# Mutating a nanobody against a DUF4377 domain-containing protein

The starting design is a nanobody that rests all three CDR loops on an acidic, partly aromatic face of its target, a DUF4377 domain-containing protein.

Target sequence: MKNMIILLTLVLSLSPMVQEQTITATYNGFEDDTYYFSGEDGNPYEFQDVDDSVWDSFDLLDASTVDRLYKVSYTIDEELDNETGDTYESYRITKLVLIK

Starting design: EVQLVESGGGLVKPGGSLRLSCAASGFDSNVKYFAWFRQAPGKEREFVSAITIFGTTDYADSVKGRFTISRDNAKNSLYLQMNSLRAEDTAVYYCAANRQPRSFDGFDYWGQGTLVTVSS

Backbone model:
């Protein structure tokens, strides 16, 4: 006997195609419209944008936020350069949690 | 609809003072980053001062010690106290607002400006 379970619950949260990633990194500061971090993995990370919710907790222009260790959640957005027609990657912070 | 409206400009003698205001309306939340810019005749628009929602300030070297930026988050309003005014401070002063700190090209919202004239 074949049982068909009809589950009529479709709340499609329109999931963006964007994959969120997380690193542990030290904040180095903001310069030239860019937020600089040094990852614990030894890699530099440069973020071009920060979600509004991060600004609810952190003033990233204040010296007290610099040289601290954070858990950084981010996405990589694909952007179009209107002058060249080329695409490029843009890094955006979606969440910031102070570790120490 | 988002609007920034400057006021308080006028004619003042050298060494005098003015207080500029900018009323922000139509925002769903408090503005995260406010700035003042100015444009003198025949010159490019230049940065004057900025303030974050937490009160961290920045000033152009040319105005440091003479100008004081402030904000009233309850009114979503921005202010610039200008003291010890000089002829070179003559310009149209613009209020600007953004989600986050940005260079001149990155500001989303601009007022129409208020004229400050410093002259004998």
């Amino acid at each position: 006997m074949k049982n068909m379970i009809i589950l009529l619950t479709l709340v499609l949260s329109l999931s963006p195609m964007v994959q969120e990633q997380t690193i542990t990194a030290t904040y180095n500061g903001f310069e030239d419209d860019t937020y600089y971090f040094s990852g614990e993995d030894g890699n530099p990370y440069e973020f071009q944008d920060v979600d509004d919710s991060v600004w609810d907790s952190f003033d990233l222009l204040d010296a007290s936020t610099v040289d601290r260790l954070y858990k950084v959640s981010y996405t990589i957005d694909e952007e179009l350069d209107n002058e060249t027609g080329d695409t490029y990657e843009s890094y955006r912070i979606t969440k910031l949690v102070l570790i120490k | 609809e988002v609007q920034l409206v400057e006021s308080g400009g006028g004619l003042v003698k050298p060494g005098g003072s003015l207080r500029l205001s900018c009323a922000a309306s139509g925002f769903d939340s408090n503005v995260k980053y406010f700035a003042w810019f100015r444009q003198a005749p025949g010159k490019e628009r230049e940065f004057v001062s900025a303030i974050t929602i937490f009160g961290t300030t920045d000033y152009a070297d040319s105005v440091k010690g003479r100008f004081t930026i402030s904000r009233d988050n309850a009114k979503n309003s921005l202010y610039l106290q200008m003291n010890s005014l000089r002829a070179e401070d003559t310009a149209v002063y613009y209020c600007a607002a953004n989600r986050q700190p940005r260079s001149f090209d990155g500001f989303d919202y601009w007022g129409q400006g208020t004229l400050v004239t410093v002259s004998s």

Numbering runs sequentially along each chain. Binder K32, T52, F54, Q100 and P101 gather around target W55, while binder R99, R102 and S103 meet target aspartates.

All structures and binding effects here are computed, and none is measured. Each design mutates the incumbent, the best design so far, and its mutations carry forward only if it takes that place.

## T to N at position 52, Q to N at 100, P to W at 101

Q: What do two asparagines and a tryptophan do?

A: The modelled interaction gets far weaker, with no reliable pose. All three original residues touch target W55. Tryptophan may crowd the space proline occupies against target F30, W55 and L61, but its effect is not isolated.

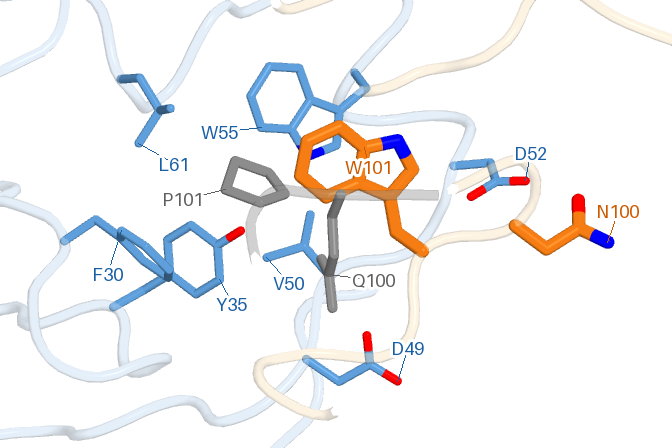
Binder P101 to W and Q100 to N near target F30, Y35 and W55, with old side chains gray, new ones orange and target residues blue. Throughout, dashed lines are the polar contacts of just the one model drawn; the text counts only contacts that most of the models share.

## Q to A at position 100

Q: How does alanine compare with glutamine in CDR3?

A: It is predicted to bind far more weakly. Glutamine hydrogen-bonds to target Y35, D49 and the V50 backbone, and lies against target W55. A methyl group has neither that reach nor that polarity, which may explain why no convincing pose emerges.

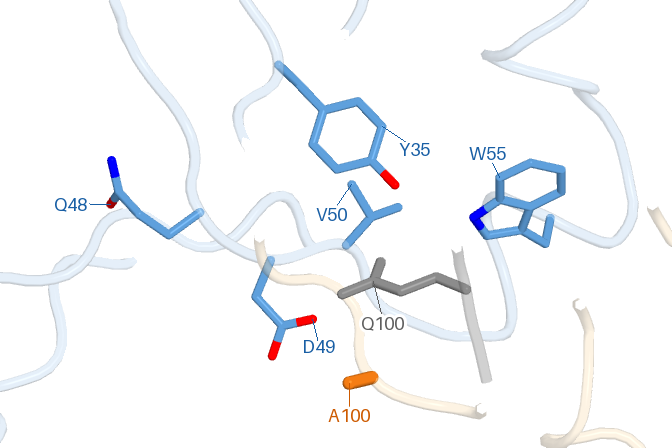
Binder Q100 to A near target Y35, D49, V50 and W55.

## R to Y at position 99

Q: What if this CDR3 charge becomes an aromatic ring?

A: The mutation is predicted to impair binding severely, leaving the placement uncertain. Arginine forms salt bridges with target D49 and D52. Neutral tyrosine cannot, suggesting that this acidic pair favors a positive partner.

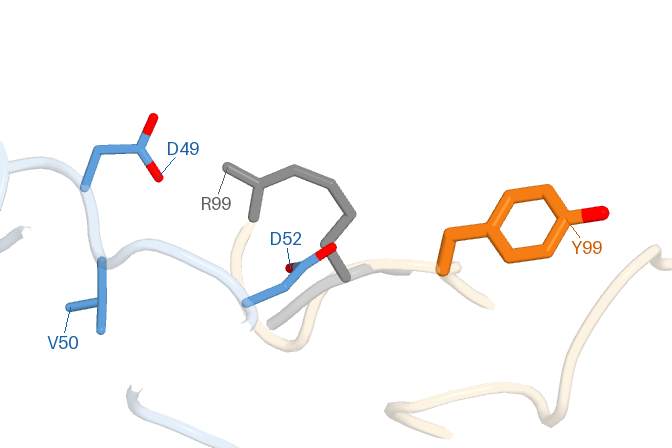
Binder R99 to Y near target D49, V50 and D52.

## K to F at position 32, F to H at 54, Q to Y at 100

Q: How does a new ring in each CDR fare?

A: The design is far inferior by the score and has no dependable pose. Phenylalanine cannot keep lysine's salt bridge to target D56, histidine is more polar than the ring it replaces, and tyrosine lacks glutamine's amide. Any of these could contribute.

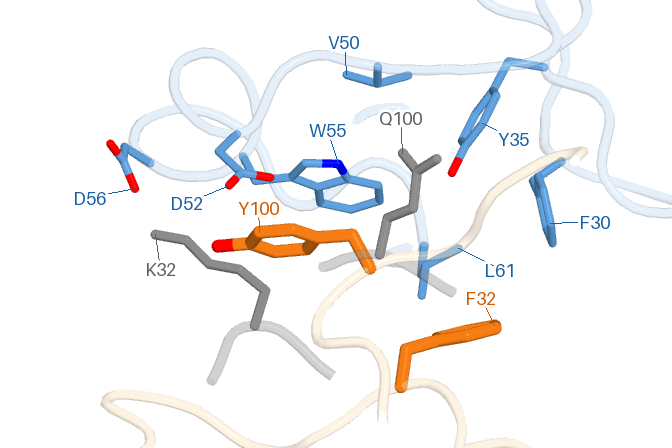
Binder Q100 to Y and K32 to F near target Y35, W55 and D56.

## R to K at position 102, G to K at 106, D to E at 108

Q: What comes of rearranging the charged side chains of CDR3?

A: The modelled interaction gets stronger, and all three mutations join the incumbent. Binder K106 forms a salt bridge with target D33, where glycine has no steady contact. Binder K102 keeps the hydrogen bond to the target Q48 backbone but loses the bridge to target D49, and position 108 stays out of steady contact. The added charge plausibly helps, though it is not tested alone.

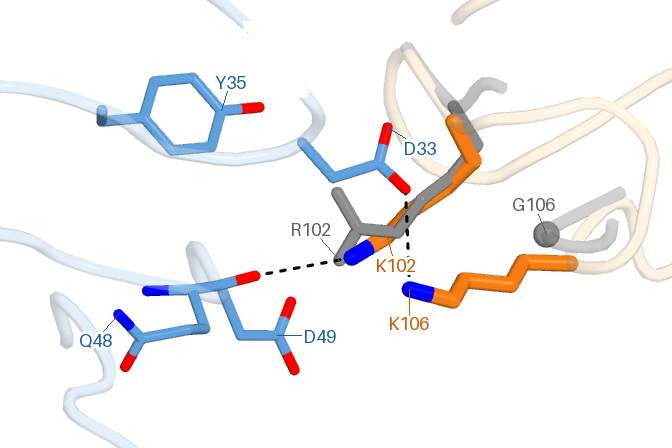
Binder R102 to K and G106 to K near target D33, Q48 and D49.

## K to Y at position 32, T to N at 52, Q to H at 100

Q: What happens with different polar groups around target W55?

A: Predicted binding is much weaker, and the nanobody cannot be placed reliably. The new residues can all form hydrogen bonds, but perhaps not with the geometry that links binder T52 to target D59 and binder Q100 to target V50. The charge facing target D56 also disappears.

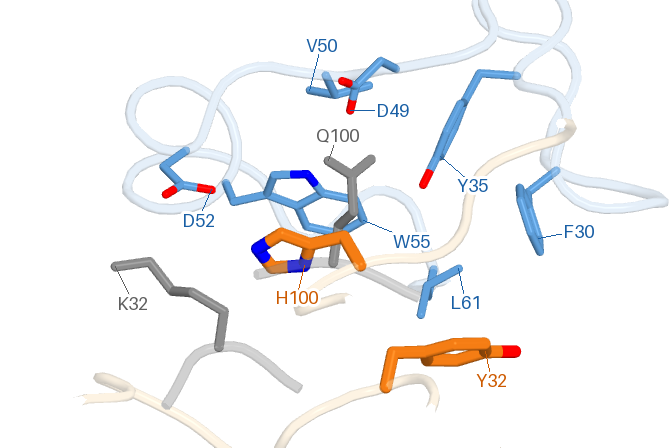
Binder Q100 to H and K32 to Y near target Y35, D49 and W55.

## D to T at position 28

Q: Does a CDR1 residue with no steady target contact matter?

A: This mutation is predicted to improve binding and is kept. Threonine makes no steady contact either, but binder Y33 now leans on target L61, and binder Q100 trades its hydrogen bonds to target Y35 and D49 for one to target D52. Removing a negative charge may ease repulsion from the acidic target, an indirect effect that the contacts do not establish.

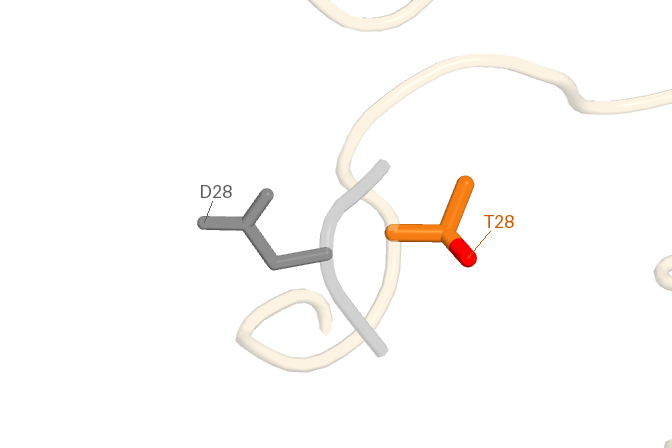
Binder D28 to T, with no target residue near enough to draw.

## F to M at position 34

Q: What does a flexible chain do in place of this CDR1 ring?

A: Predicted binding is essentially unchanged, so the incumbent keeps phenylalanine. Neither side chain steadily touches the target, and both are hydrophobic, which may make them interchangeable here.

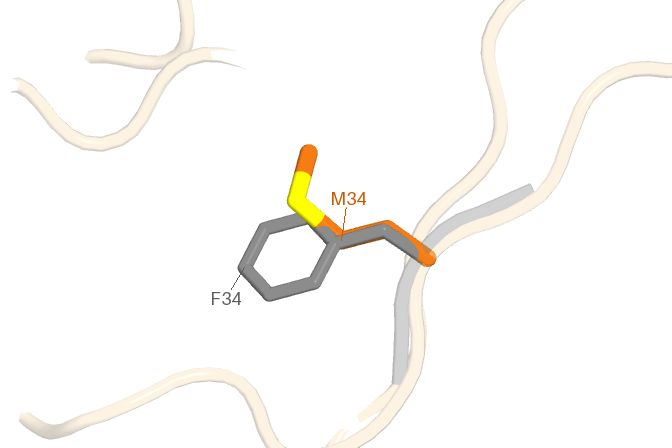
Binder F34 to M, with no target residue within drawing range.

## T to N at position 52, F to Y at 54, R to K at 99

Q: How do three chemically conservative mutations fare together?

A: They are far inferior by the score and yield no trustworthy pose. Binder T52 and F54 fit against target W55 and D59, while binder R99 engages target D49, D52 and the V50 backbone. Lysine keeps the charge but lacks arginine's forked tip, so shape may matter as well as chemical class.

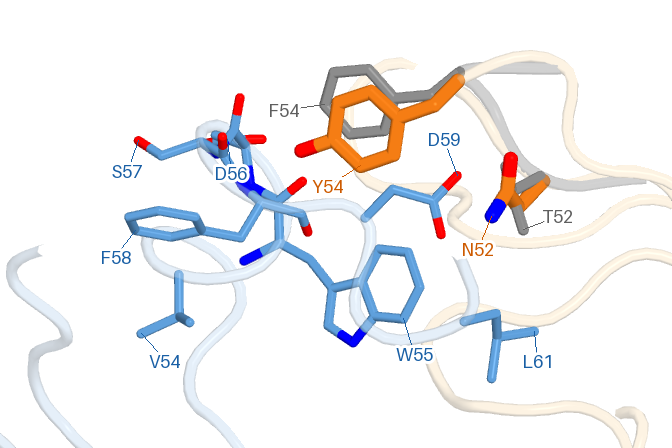
Binder F54 to Y and T52 to N near target W55, F58 and D59.

## Y to F at position 33, P to N at 101, S to M at 103

Q: What follows from losing two hydroxyls and a proline?

A: The modelled interaction weakens sharply, with no clear pose. Binder Y33 and P101 both touch target L61, and asparagine probably suits that hydrophobic patch less than proline. Methionine also cannot reproduce serine's side-chain hydrogen bond to target D33. The separate costs are unknown.

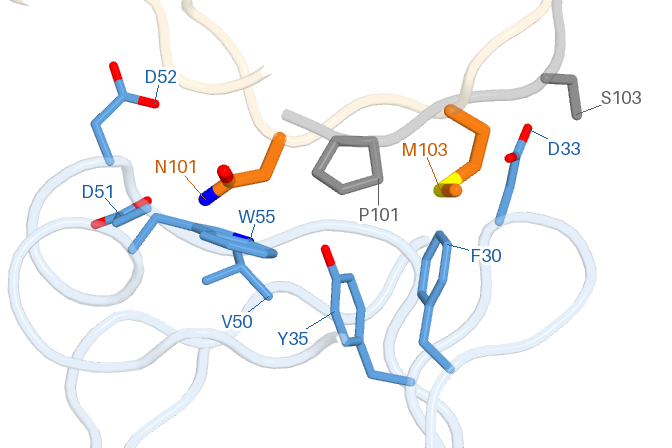
Binder P101 to N and S103 to M near target F30, D33 and W55.

## K to I at position 32, F to L at 54, P to V at 101

Q: How do branched hydrophobic side chains suit target W55?

A: This design is predicted to bind far more weakly, and its position is unresolved. It gives up the salt bridge to target D56 and two rings that rest on target W55. Hydrophobicity alone appears insufficient.

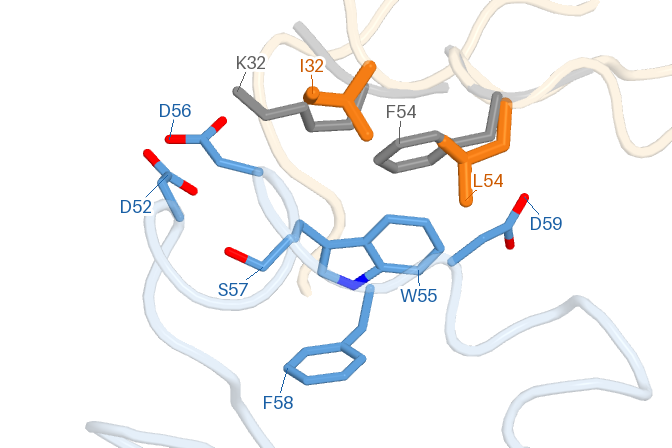
Binder F54 to L and K32 to I near target W55, D56 and F58.

## V to L at position 31, K to R at 102, F to P at 104

Q: What happens when arginine returns alongside two other mutations?

A: The design is predicted to bind more tightly and becomes the incumbent. Whereas lysine by now only grazes target D33 and Q48, arginine lies against target D33, hydrogen-bonds to the Q48 backbone and forms a salt bridge with D49. Binder Q100 regains its bonds to target Y35 and D49, giving up the D52 bond and its packing against V50.

Binder positions 31 and 104 make no steady contact before or after. Arginine's broad charged tip is a plausible contributor, but proline could also stiffen the loop, and the credit cannot be divided.

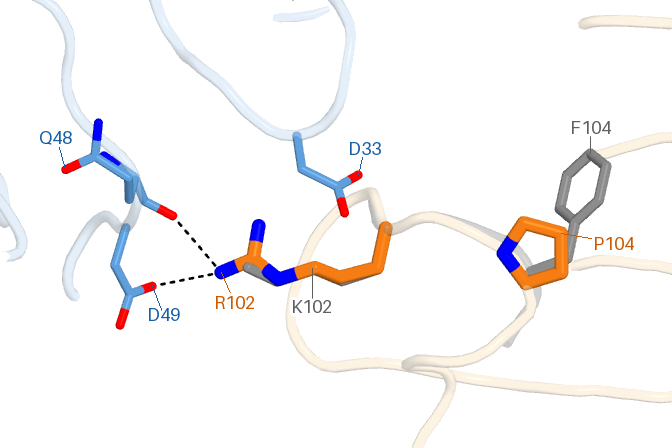
Binder K102 to R and F104 to P near target D33, Q48 and D49.

## R to F at position 102

Q: How does phenylalanine compare with that arginine?

A: It is inferior by the score, so arginine stays. The ring settles against target F30 and D33, but the hydrogen bond to the target Q48 backbone and the salt bridge to target D49 vanish. The new packing apparently does not repay those polar losses.

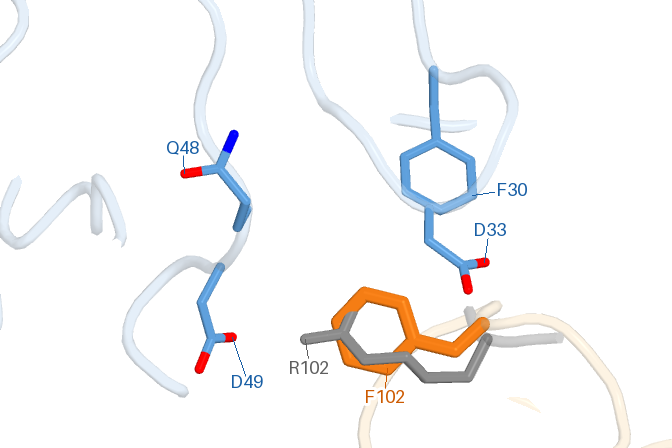
Binder R102 to F near target F30, D33, Q48 and D49.

## N to H at position 30, T to R at 52, F to K at 54

Q: What does more positive charge in CDR2 do, with a histidine in CDR1?

A: The combination is predicted to impair binding greatly, and no credible pose results. Binder N30 only brushes target D52, whereas binder T52 and F54 sit against target W55 and D59. Long charged chains may disrupt that fit despite the nearby aspartate.

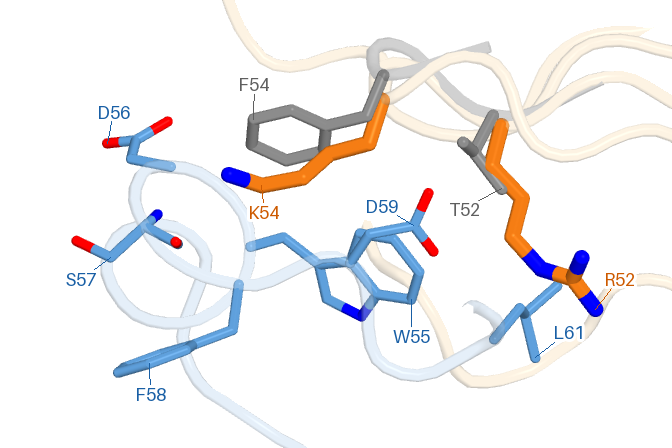
Binder F54 to K and T52 to R near target W55, F58 and D59.

## K to D at position 32, F to M at 54, R to L at 102

Q: What if a charge reversal accompanies two aliphatic side chains?

A: The modelled interaction gets much weaker, with no settled placement. The salt bridges to target D56 and D49 lose their positive partners, and the new aspartate may repel target D56. Methionine also removes the ring beside target W55 and F58.

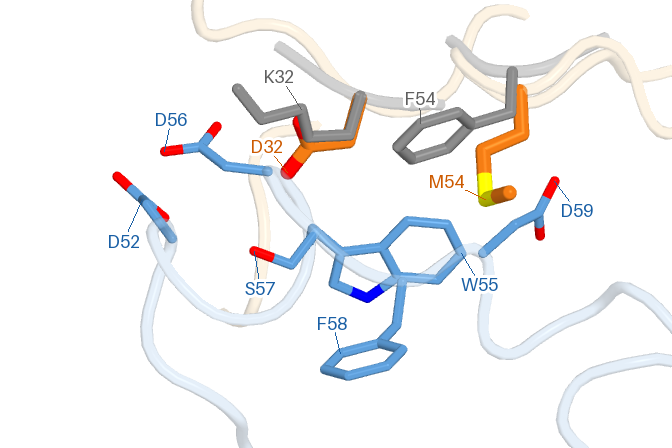
Binder F54 to M and K32 to D near target W55, D56 and F58.

## F to A at position 54, R to H at 99, P to R at 101

Q: What comes of shifting an arginine along CDR3 and shrinking a CDR2 side chain?

A: By the score this design is far inferior, and its pose is uncertain. Alanine cannot cover target W55 and F58 as phenylalanine does, and mostly neutral histidine is a doubtful partner for target D49 and D52. Arginine probably fits poorly in proline's hydrophobic niche.

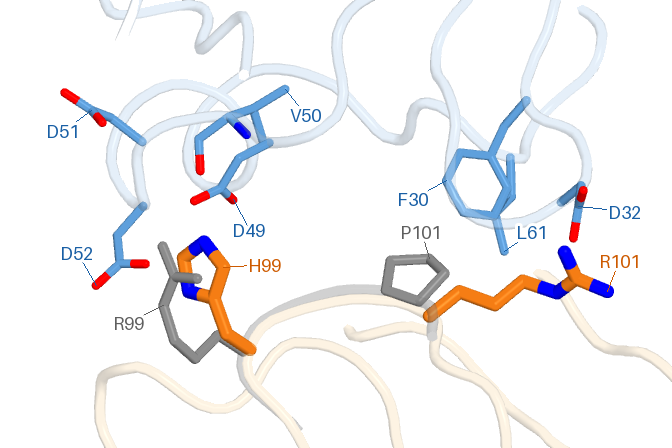
Binder R99 to H and P101 to R near target F30, D49, D52 and L61.

## I to D at position 53, F to L at 54, R to Y at 102

Q: How does a more acidic CDR2 fare with a tyrosine in CDR3?

A: Predicted binding falls steeply, leaving no reliable pose. Binder I53 only skims target W55, but aspartate there brings negative charge toward an acidic surface. Losing the ring of binder F54 and the bridge from binder R102 to target D49 may add to the cost.

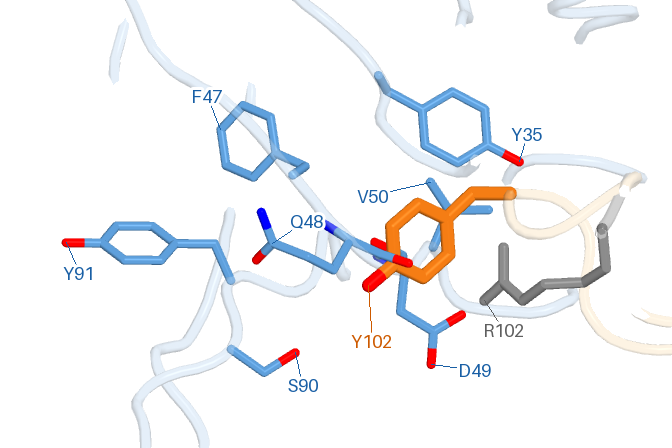
Binder R102 to Y near target Y35, Q48 and D49.

## T to W at position 52

Q: What does a large ring do at this CDR2 position?

A: It is predicted to bind far more weakly, with no convincing placement. Threonine nestles against target W55, D59 and L61 and hydrogen-bonds to that aspartate. Tryptophan lacks the hydroxyl and is probably too bulky for the space.

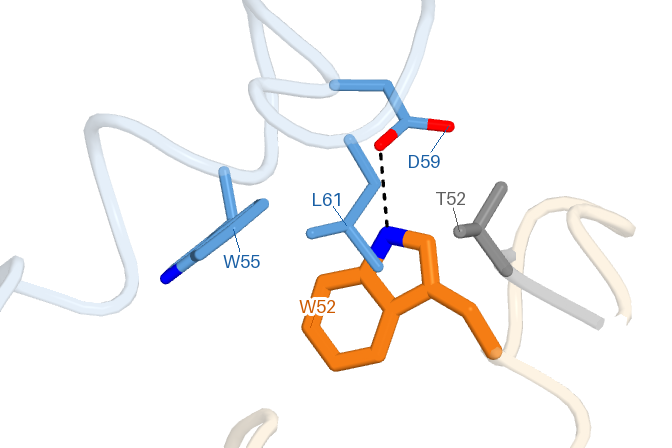
Binder T52 to W near target W55, D59 and L61.

## The final design and what this target favors

The best design overall is: EVQLVESGGGLVKPGGSLRLSCAASGFTSNLKYFAWFRQAPGKEREFVSAITIFGTTDYADSVKGRFTISRDNAKNSLYLQMNSLRAEDTAVYYCAANRQPRSPDKFEYWGQGTLVTVSS

It carries D to T at position 28, V to L at 31, F to P at 104, G to K at 106 and D to E at 108, with arginine back at 102. It is predicted to bind far more tightly than the start, and confidence in its modelled interface is moderate.

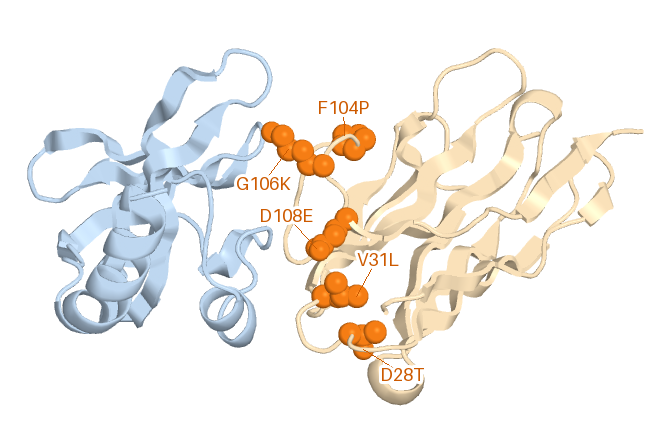
The final complex, with the target pale blue, the binder pale orange and side chains that differ from the start as orange spheres.

The predictions favor a close fit around target W55 and L61, bordered by positive charges that meet the target's aspartates. Single mutations give the clearest support for four binder residues: small, hydroxyl-bearing T52 at target D59, positive R99 at target D49 and D52, the amide of Q100 near target Y35 and V50, and positive R102 at target Q48 and D49.

Contacts and combined mutations suggest keeping the rings of binder F54 and P101 against target W55, the charge of binder K32 at target D56, and the hydroxyl of binder S103 and charge of K106 at target D33. Binder Y33 and T56 also touch target L61, and neutral threonine is favored over aspartate at binder position 28.

The predictions argue against adding bulk at binder position 52, trimming position 100 or replacing either interface arginine with an aromatic residue. They also disfavor changing several central contacts at once, even conservatively. Extra positive charge appears useful where it reaches an aspartate without displacing the packing around target W55.